Interviewer: The target is a peroxiredoxin from Alphaproteobacteria: MPGMRKSLKKQGLAIVFAEANHARLHGGLSLALAAAALGRPVRLFFQGEAVCALQVERHWAGDKAYRAGGLPQLSELLDQAIGLGLPIMACESGIHLCSLSAQGLIAGVETGGLVAFLADAREDELLFV

The starting minibinder is: MSAKDEILKIAKEYDDKSDREFLSALRDFLTAHKDSASEEEIYEIVKVMAENLDPQRFKIVIVVALVEVGFTKLAKVGIKILKEKRAQ

Structure prediction before any mutation:
């Protein structure tokens, strides 16, 4: 008797962001949210200049064009990721690179290292954006 | 038919359907109401969804509303209601 059921295995997705590039961040965060909506565990790591995207009240020139085209702004994607409980970790060296203080990061972001991130990711699919 | 009644019908009719079938009906519904729904109607829609969809399908609504349809107000209300449920 074949069971009509979804796959019970939900392979996780671990995404590393390396660039402060609006289009890449937007695409990577959209992918993260879609995977999470389908029940996959998703965790995010921001390394290097990408940490600058986690800055409170960051303004992106690209957001205006995206809003005009009916697409979400980058901050809205980040807010949704946090609201859905996706773990977000920022590399401490990236915080220094972006000249940020602890007050400069949006709420809900943990600081840590790539080794700790990968230890938590275990057998997740890895994506470098 | 009101947006509230429409979404309740979708939640019930698609309960035993695949996620792909649900997504198709969901996208059509969200697109049809994105520009016309008042803030009170949005809250009512989201409340019906939260009460009648399983948690994973409710999460699909929140993400699709923002990422695919651009119904940002509904997506934000969805997160707010999700957080309120967790606080209980």

Designer: Every structure and outcome here is a model's prediction, plausible but not confirmed by measurement.

Interviewer: Binder Q56 hydrogen-bonds to the backbone of target A36 and A37, and binder V67 rests on target L33. Say we introduce Q56->M/V67->T. Gain, loss, or no real change in predicted binding?

Designer: No real change. M56 lies against target L38, while T67 only grazes the target. The new contact may offset the lost ones. The starting design remains our template, the best so far.

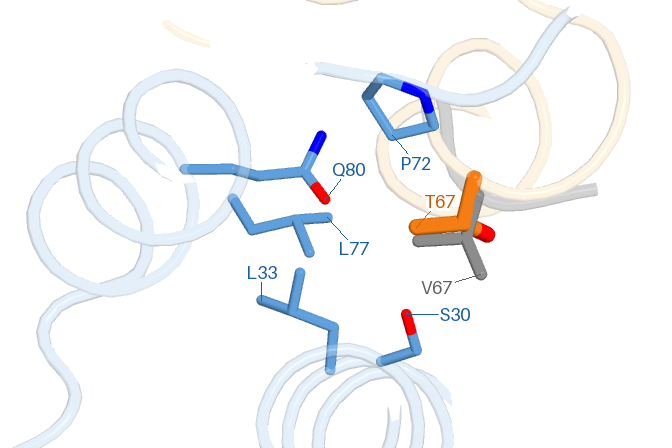
V67->T is shown near target S30, L33, P72, L77 and Q80, with the old side chain gray, the new one orange and target residues blue. Only one of the repeated predictions is pictured each time, with dashes for its possible hydrogen bonds; the discussion ignores those that don't recur across predictions.

Interviewer: Binder I60 sits against target A37. Weaker or stronger: the binder with Q56->M/I60->F?

Designer: Much weaker, as predicted, with no reliable pose. Since M56 is tolerated in the previous variant, I suspect the phenyl ring is too bulky beside target A37.

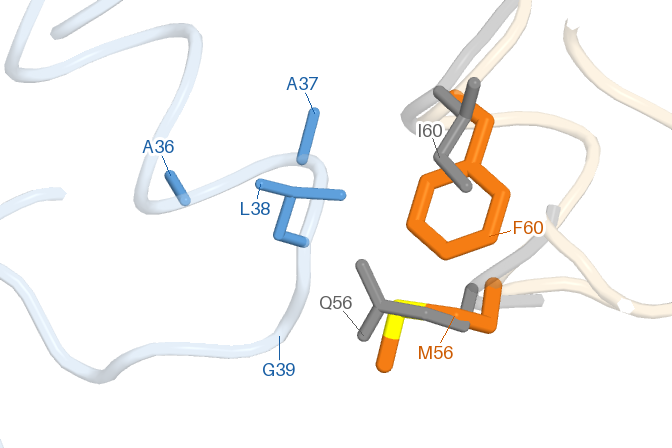
Q56->M/I60->F is shown with target A36, A37, L38 and G39.

Interviewer: Binder A3 has no steady target contact, while V63 nestles against target L33 and A37. Is predicted binding better after A3->L/V63->L, or not?

Designer: Not. It's far worse, and the binder's placement is uncertain. Leucine may overfill the space valine occupies, though the two changes aren't separated.

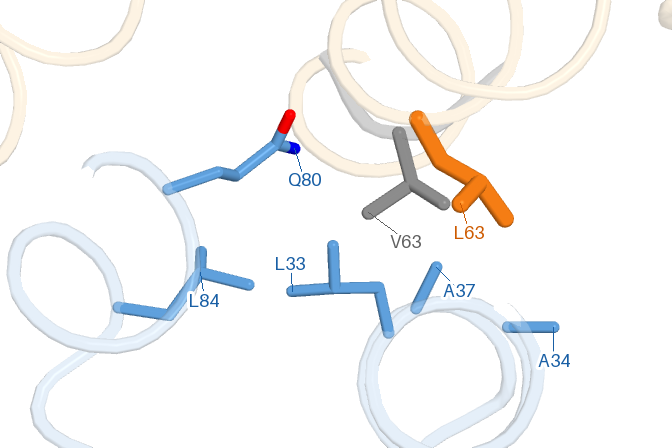
V63->L is shown among target L33, A34, A37, Q80 and L84.

Interviewer: Binder K59 leans on target L84, and I60 on target A37. Is the K59->L/I60->A variant predicted to be the better binder?

Designer: No, predicted worse. L59 touches target A37 and L84, and A60 still reaches A37. Binder Q56 gains contact with target G39, and binder R86 bonds to target L84's backbone. Those additions may not repay the nonpolar surface lost with isoleucine.

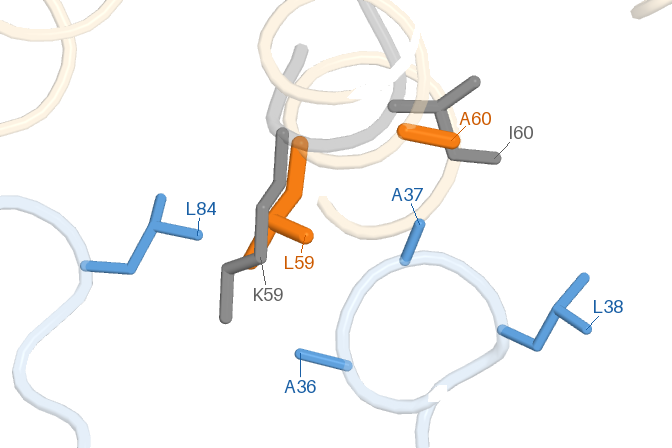
K59->L/I60->A is shown with target A36, A37, L38 and L84.

Interviewer: If that lysine alone were changed, K59->Q, would binding suffer?

Designer: Yes, it's expected to suffer. Q59 still meets target L84, and binder D54 gains a salt bridge to target R5, so the contacts don't explain the loss.

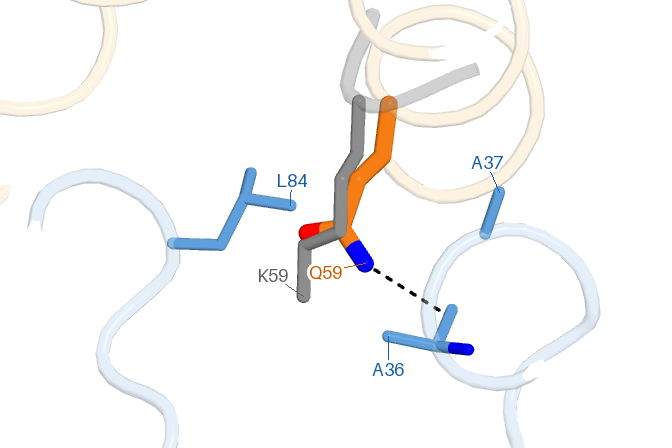
K59->Q is shown beside target A36, A37 and L84.

Interviewer: Binder I62 lies against target Q80 and shares a backbone hydrogen bond with it; V63 covers target L33 and A37. Say we introduce I62->N/V63->M. Gain, loss, or no real change?

Designer: A predicted loss, without a dependable pose. Asparagine is polar and a poor helix former, and methionine is longer than valine. Either could unsettle this stretch of binder helix 4.

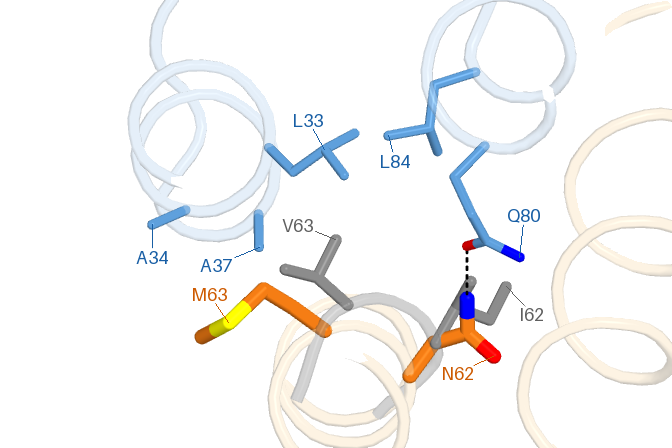
I62->N/V63->M is shown with target L33, A34, A37, Q80 and L84.

Interviewer: Binder Q56 bonds to the target backbone at A36 and A37, while R86 skims target G83, L84 and G85. Weaker or stronger with Q56->I/R86->S?

Designer: Weaker, in the prediction. I56 hardly reaches target A37 and S86 has no lasting contact, although binder T72 now meets target E76. Isoleucine's side chain cannot hydrogen-bond and, unlike methionine, finds no substitute packing, which may contribute.

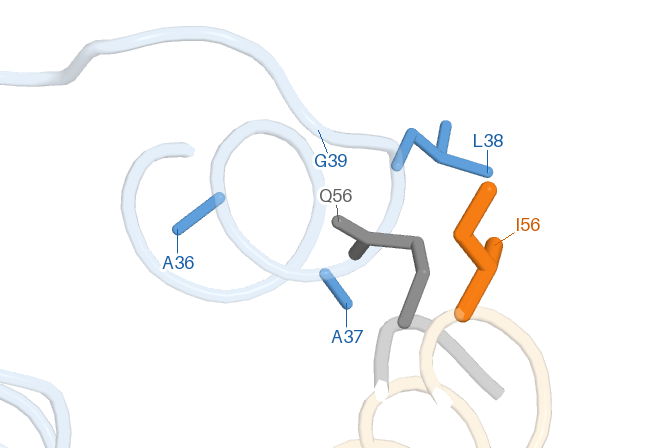
Q56->I is shown near target A36, A37, L38 and G39.

Interviewer: Binder L66 spans target P72, E76, L77 and Q80, a helical turn from V63 on target L33 and A37. Is binding better after V63->Y/L66->D, or not?

Designer: Not. It's predicted to be far worse, with no trustworthy placement. Tyrosine probably crowds a small space, while aspartate would put negative charge near target E76.

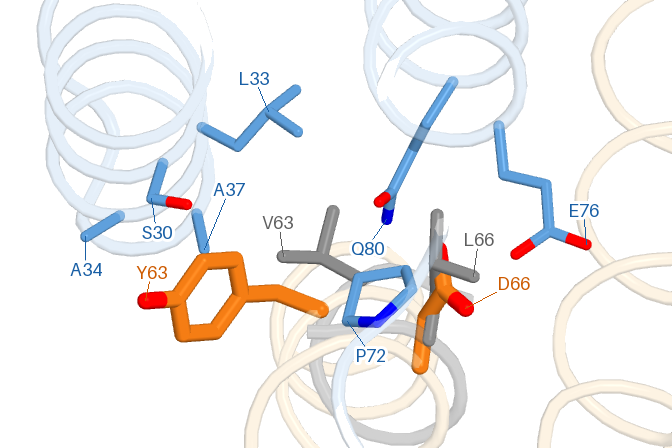
V63->Y/L66->D is shown with target L33, A37, P72, E76 and Q80.

Interviewer: On binder helix 5, I79 rests on target G83 and L84, which binder L82 only brushes. Is I79->L/L82->F predicted to be the better binder?

Designer: Yes, predicted better, and it becomes the template. L79 adds target Q80 to its contacts, and F82 settles on target L84. Binder D15 and D54 also bond to target R5, though binder R57 brings a like charge close to it. Fuller nonpolar coverage probably helps, but neither change can take sole credit.

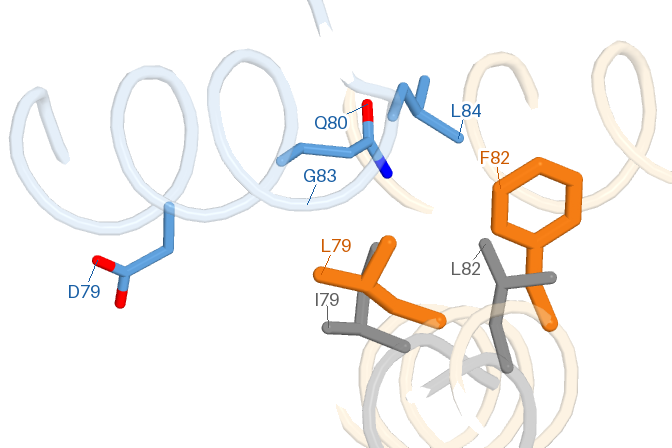
I79->L/L82->F is shown against target D79, Q80, G83 and L84.

Interviewer: Binder I62 and L66 both touch target Q80, with L66 also reaching P72, E76 and L77. If I62->T/L66->V were made, would binding suffer?

Designer: Yes, predicted binding would suffer badly, and no clear pose emerges. Both side chains shrink, plausibly leaving that target patch poorly covered.

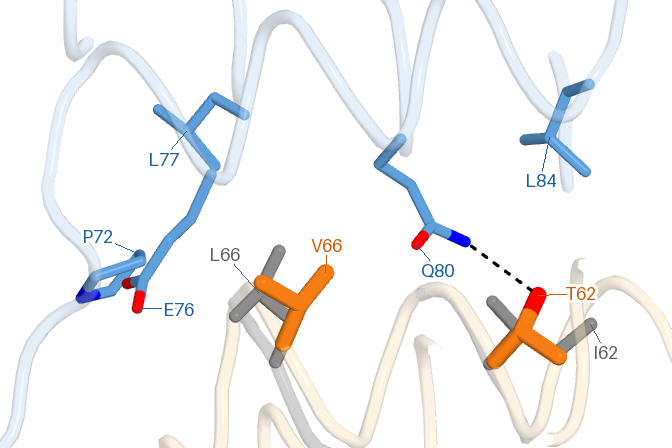
I62->T/L66->V is shown with target P72, E76, L77, Q80 and L84.

Interviewer: Say we change only that leucine, L66->R. Gain, loss, or no real change?

Designer: A large predicted loss. R66 keeps target P72, E76 and Q80 and forms a salt bridge to E76, but loses L77. Binder K76 gives up its own bridge and packing with E76, and binder L79 leaves target Q80. Arginine seems merely to displace an existing charge pair while sacrificing nonpolar fit.

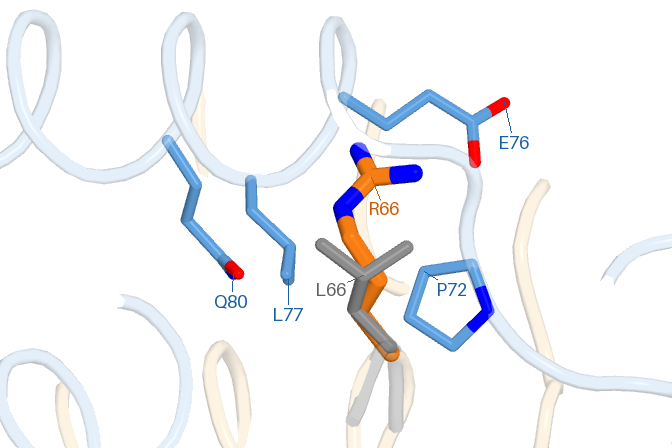
L66->R is shown among target P72, E76, L77 and Q80.

Interviewer: Binder I62 has both packing and a backbone hydrogen bond with target Q80. Weaker or stronger with I62->L?

Designer: Stronger, by prediction, so L62 joins the template. The hydrogen bond stays, but the packing goes, as do the contacts with target R5, both attractive and repulsive. That doesn't clearly explain the gain; leucine's greater preference for helices may matter.

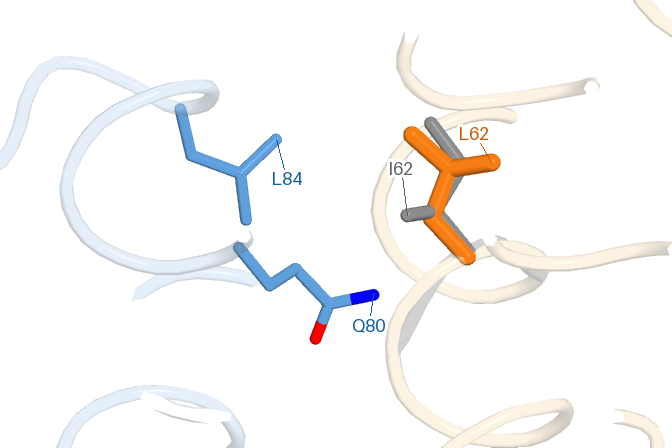
I62->L is shown beside target Q80 and L84.

Interviewer: Binder K59 now only grazes target A36, A37 and L84, while L79 covers target Q80, G83 and L84. Is binding better after K59->R/L79->R, or not?

Designer: Not. It's computed to be far worse, and the pose is unresolved. My guess is that a charged group fits poorly where binder L79 lies close against the target.

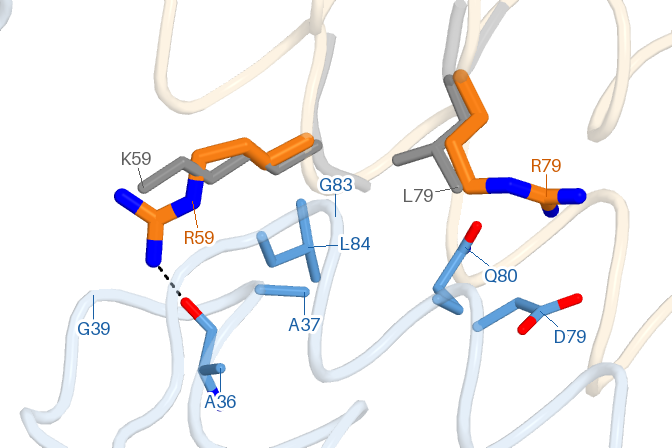
K59->R/L79->R is shown with target A36, A37, D79, Q80, G83 and L84.

Interviewer: Binder Q56 now skims target A37, L38 and G39, and V63 still sits on target L33 and A37. Is Q56->I/V63->D predicted to be the better binder?

Designer: No, predicted much worse, with no convincing placement. Burying aspartate against leucine and alanine would strip away its water without supplying a partner, a likely part of the cost.

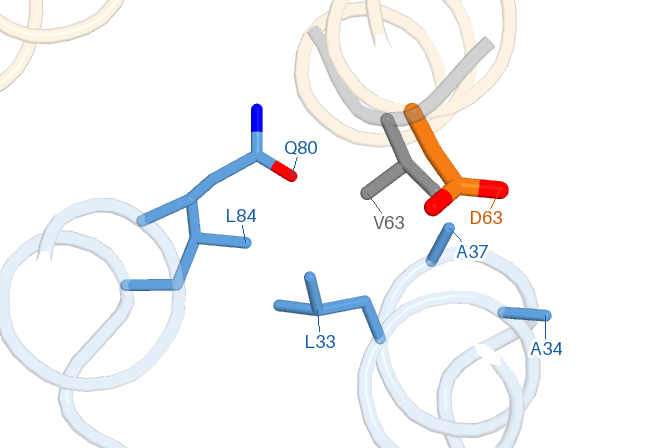
V63->D is laid onto the earlier design's pose, with target L33, A34, A37, Q80 and L84.

Interviewer: Binder A75 lightly touches target Q80, and binder K83 lies over target G83. If A75->T/K83->N were made, would binding suffer?

Designer: Yes, severely, in the model. T75 remains marginal, and N83 hydrogen-bonds to target G83's backbone. However, binder K76 loses its packing and salt bridge with target E76, and binder L79 loses target Q80. Helix 5 may sit less well despite the new bond.

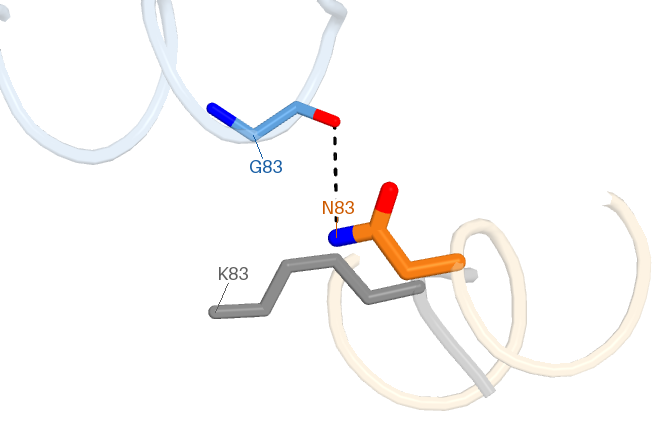
K83->N is shown beside target G83.

Interviewer: Binder L66 still covers target P72, E76, L77 and Q80. Say we introduce L66->G. Gain, loss, or no real change?

Designer: A large predicted loss, even though binder D15 and D54 gain salt bridges to target R5. G66 makes only a glancing contact with target P72. Glycine probably leaves a cavity and loosens the helix.

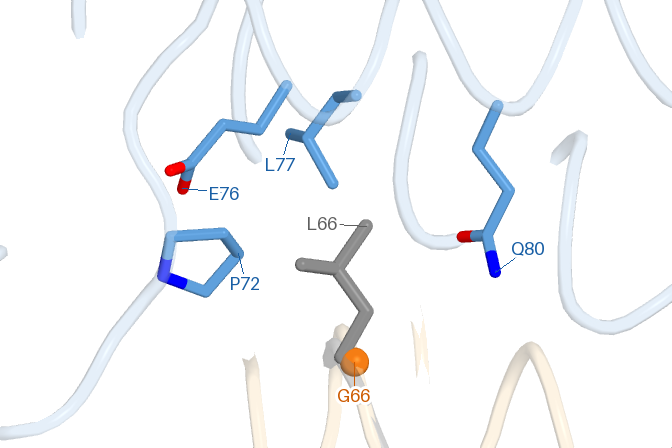
L66->G is shown with target P72, E76, L77 and Q80.

Interviewer: Binder L62 has its backbone bond with target Q80, and L79 rests on target Q80, G83 and L84. Weaker or stronger with L62->Q/L79->P?

Designer: Far weaker, as modelled. Q62 keeps the bond, but P79 has no stable contact. Binder K76, F82 and K83 lose their packing too, while K59 regains target L84. Proline lacks the backbone hydrogen a helix needs, so it probably distorts helix 5.

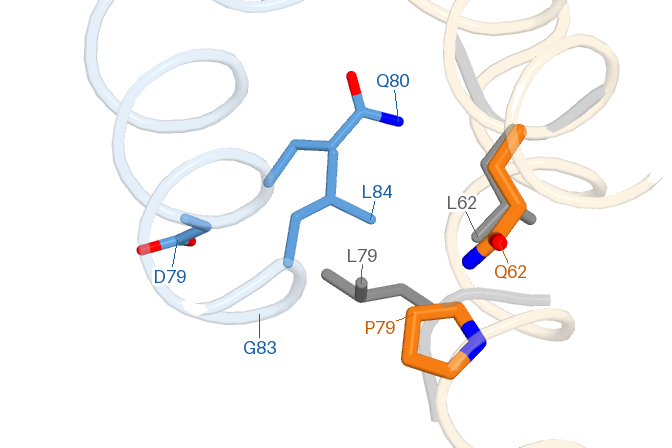
L62->Q/L79->P is shown with target D79, Q80, G83 and L84.

Interviewer: Binder V67 only brushes target S30, L33, L71, P72, L77 and Q80, and binder T72 scarcely reaches target E76. Is binding better after V67->L/T72->R, or not?

Designer: Better, yes, in the prediction, and both changes enter the template. Binder L67 meets target S30. Binder R72 forms a salt bridge to target E76, bonds to target L71's backbone and lies against target R67 despite their like charges. Binder L66 loses target L77, and binder K76 loses target E76. The longer side chains' new contacts apparently outweigh those costs, though their separate shares are unknown.

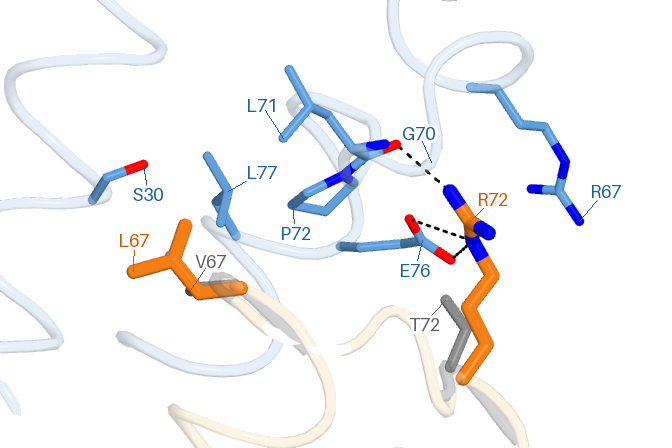
V67->L/T72->R is shown with target S30, R67, L71, P72 and E76.

Interviewer: Which design comes out best overall?

Designer: That one, carrying I62->L/V67->L/T72->R/I79->L/L82->F. It is predicted to bind far better than the start, with a confidently modelled interface: MSAKDEILKIAKEYDDKSDREFLSALRDFLTAHKDSASEEEIYEIVKVMAENLDPQRFKIVLVVALLEVGFRKLAKVGLKIFKEKRAQ

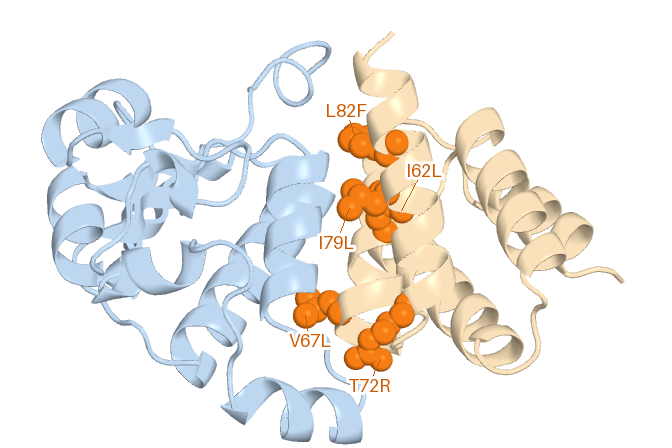
The whole final complex is shown with the target pale blue, the binder pale orange and side chains that differ from the start as orange spheres.

Interviewer: What does this target want from a binder?

Designer: The predictions favor closely fitted nonpolar side chains on two binder helices. Helix 4 supplies I60 against target A37, compact V63 against L33 and A37, L66 against P72, E76 and Q80, and L67 against S30. Leucine is preferred to isoleucine at binder position 62, keeping the backbone bond with target Q80. Helix 5 supplies L79 and F82 around target L84, K83 and R86 at target G83, and a long, positive R72 reaching target E76 and L71's backbone.

They disfavor glycine or arginine at binder position 66 and glutamine at 59. Paired changes also caution, less directly, against bulk or charge at 63, resizing 60, and arginine or proline at 79. An added salt bridge or hydrogen bond does not by itself promise better predicted binding, so check what packing it displaces.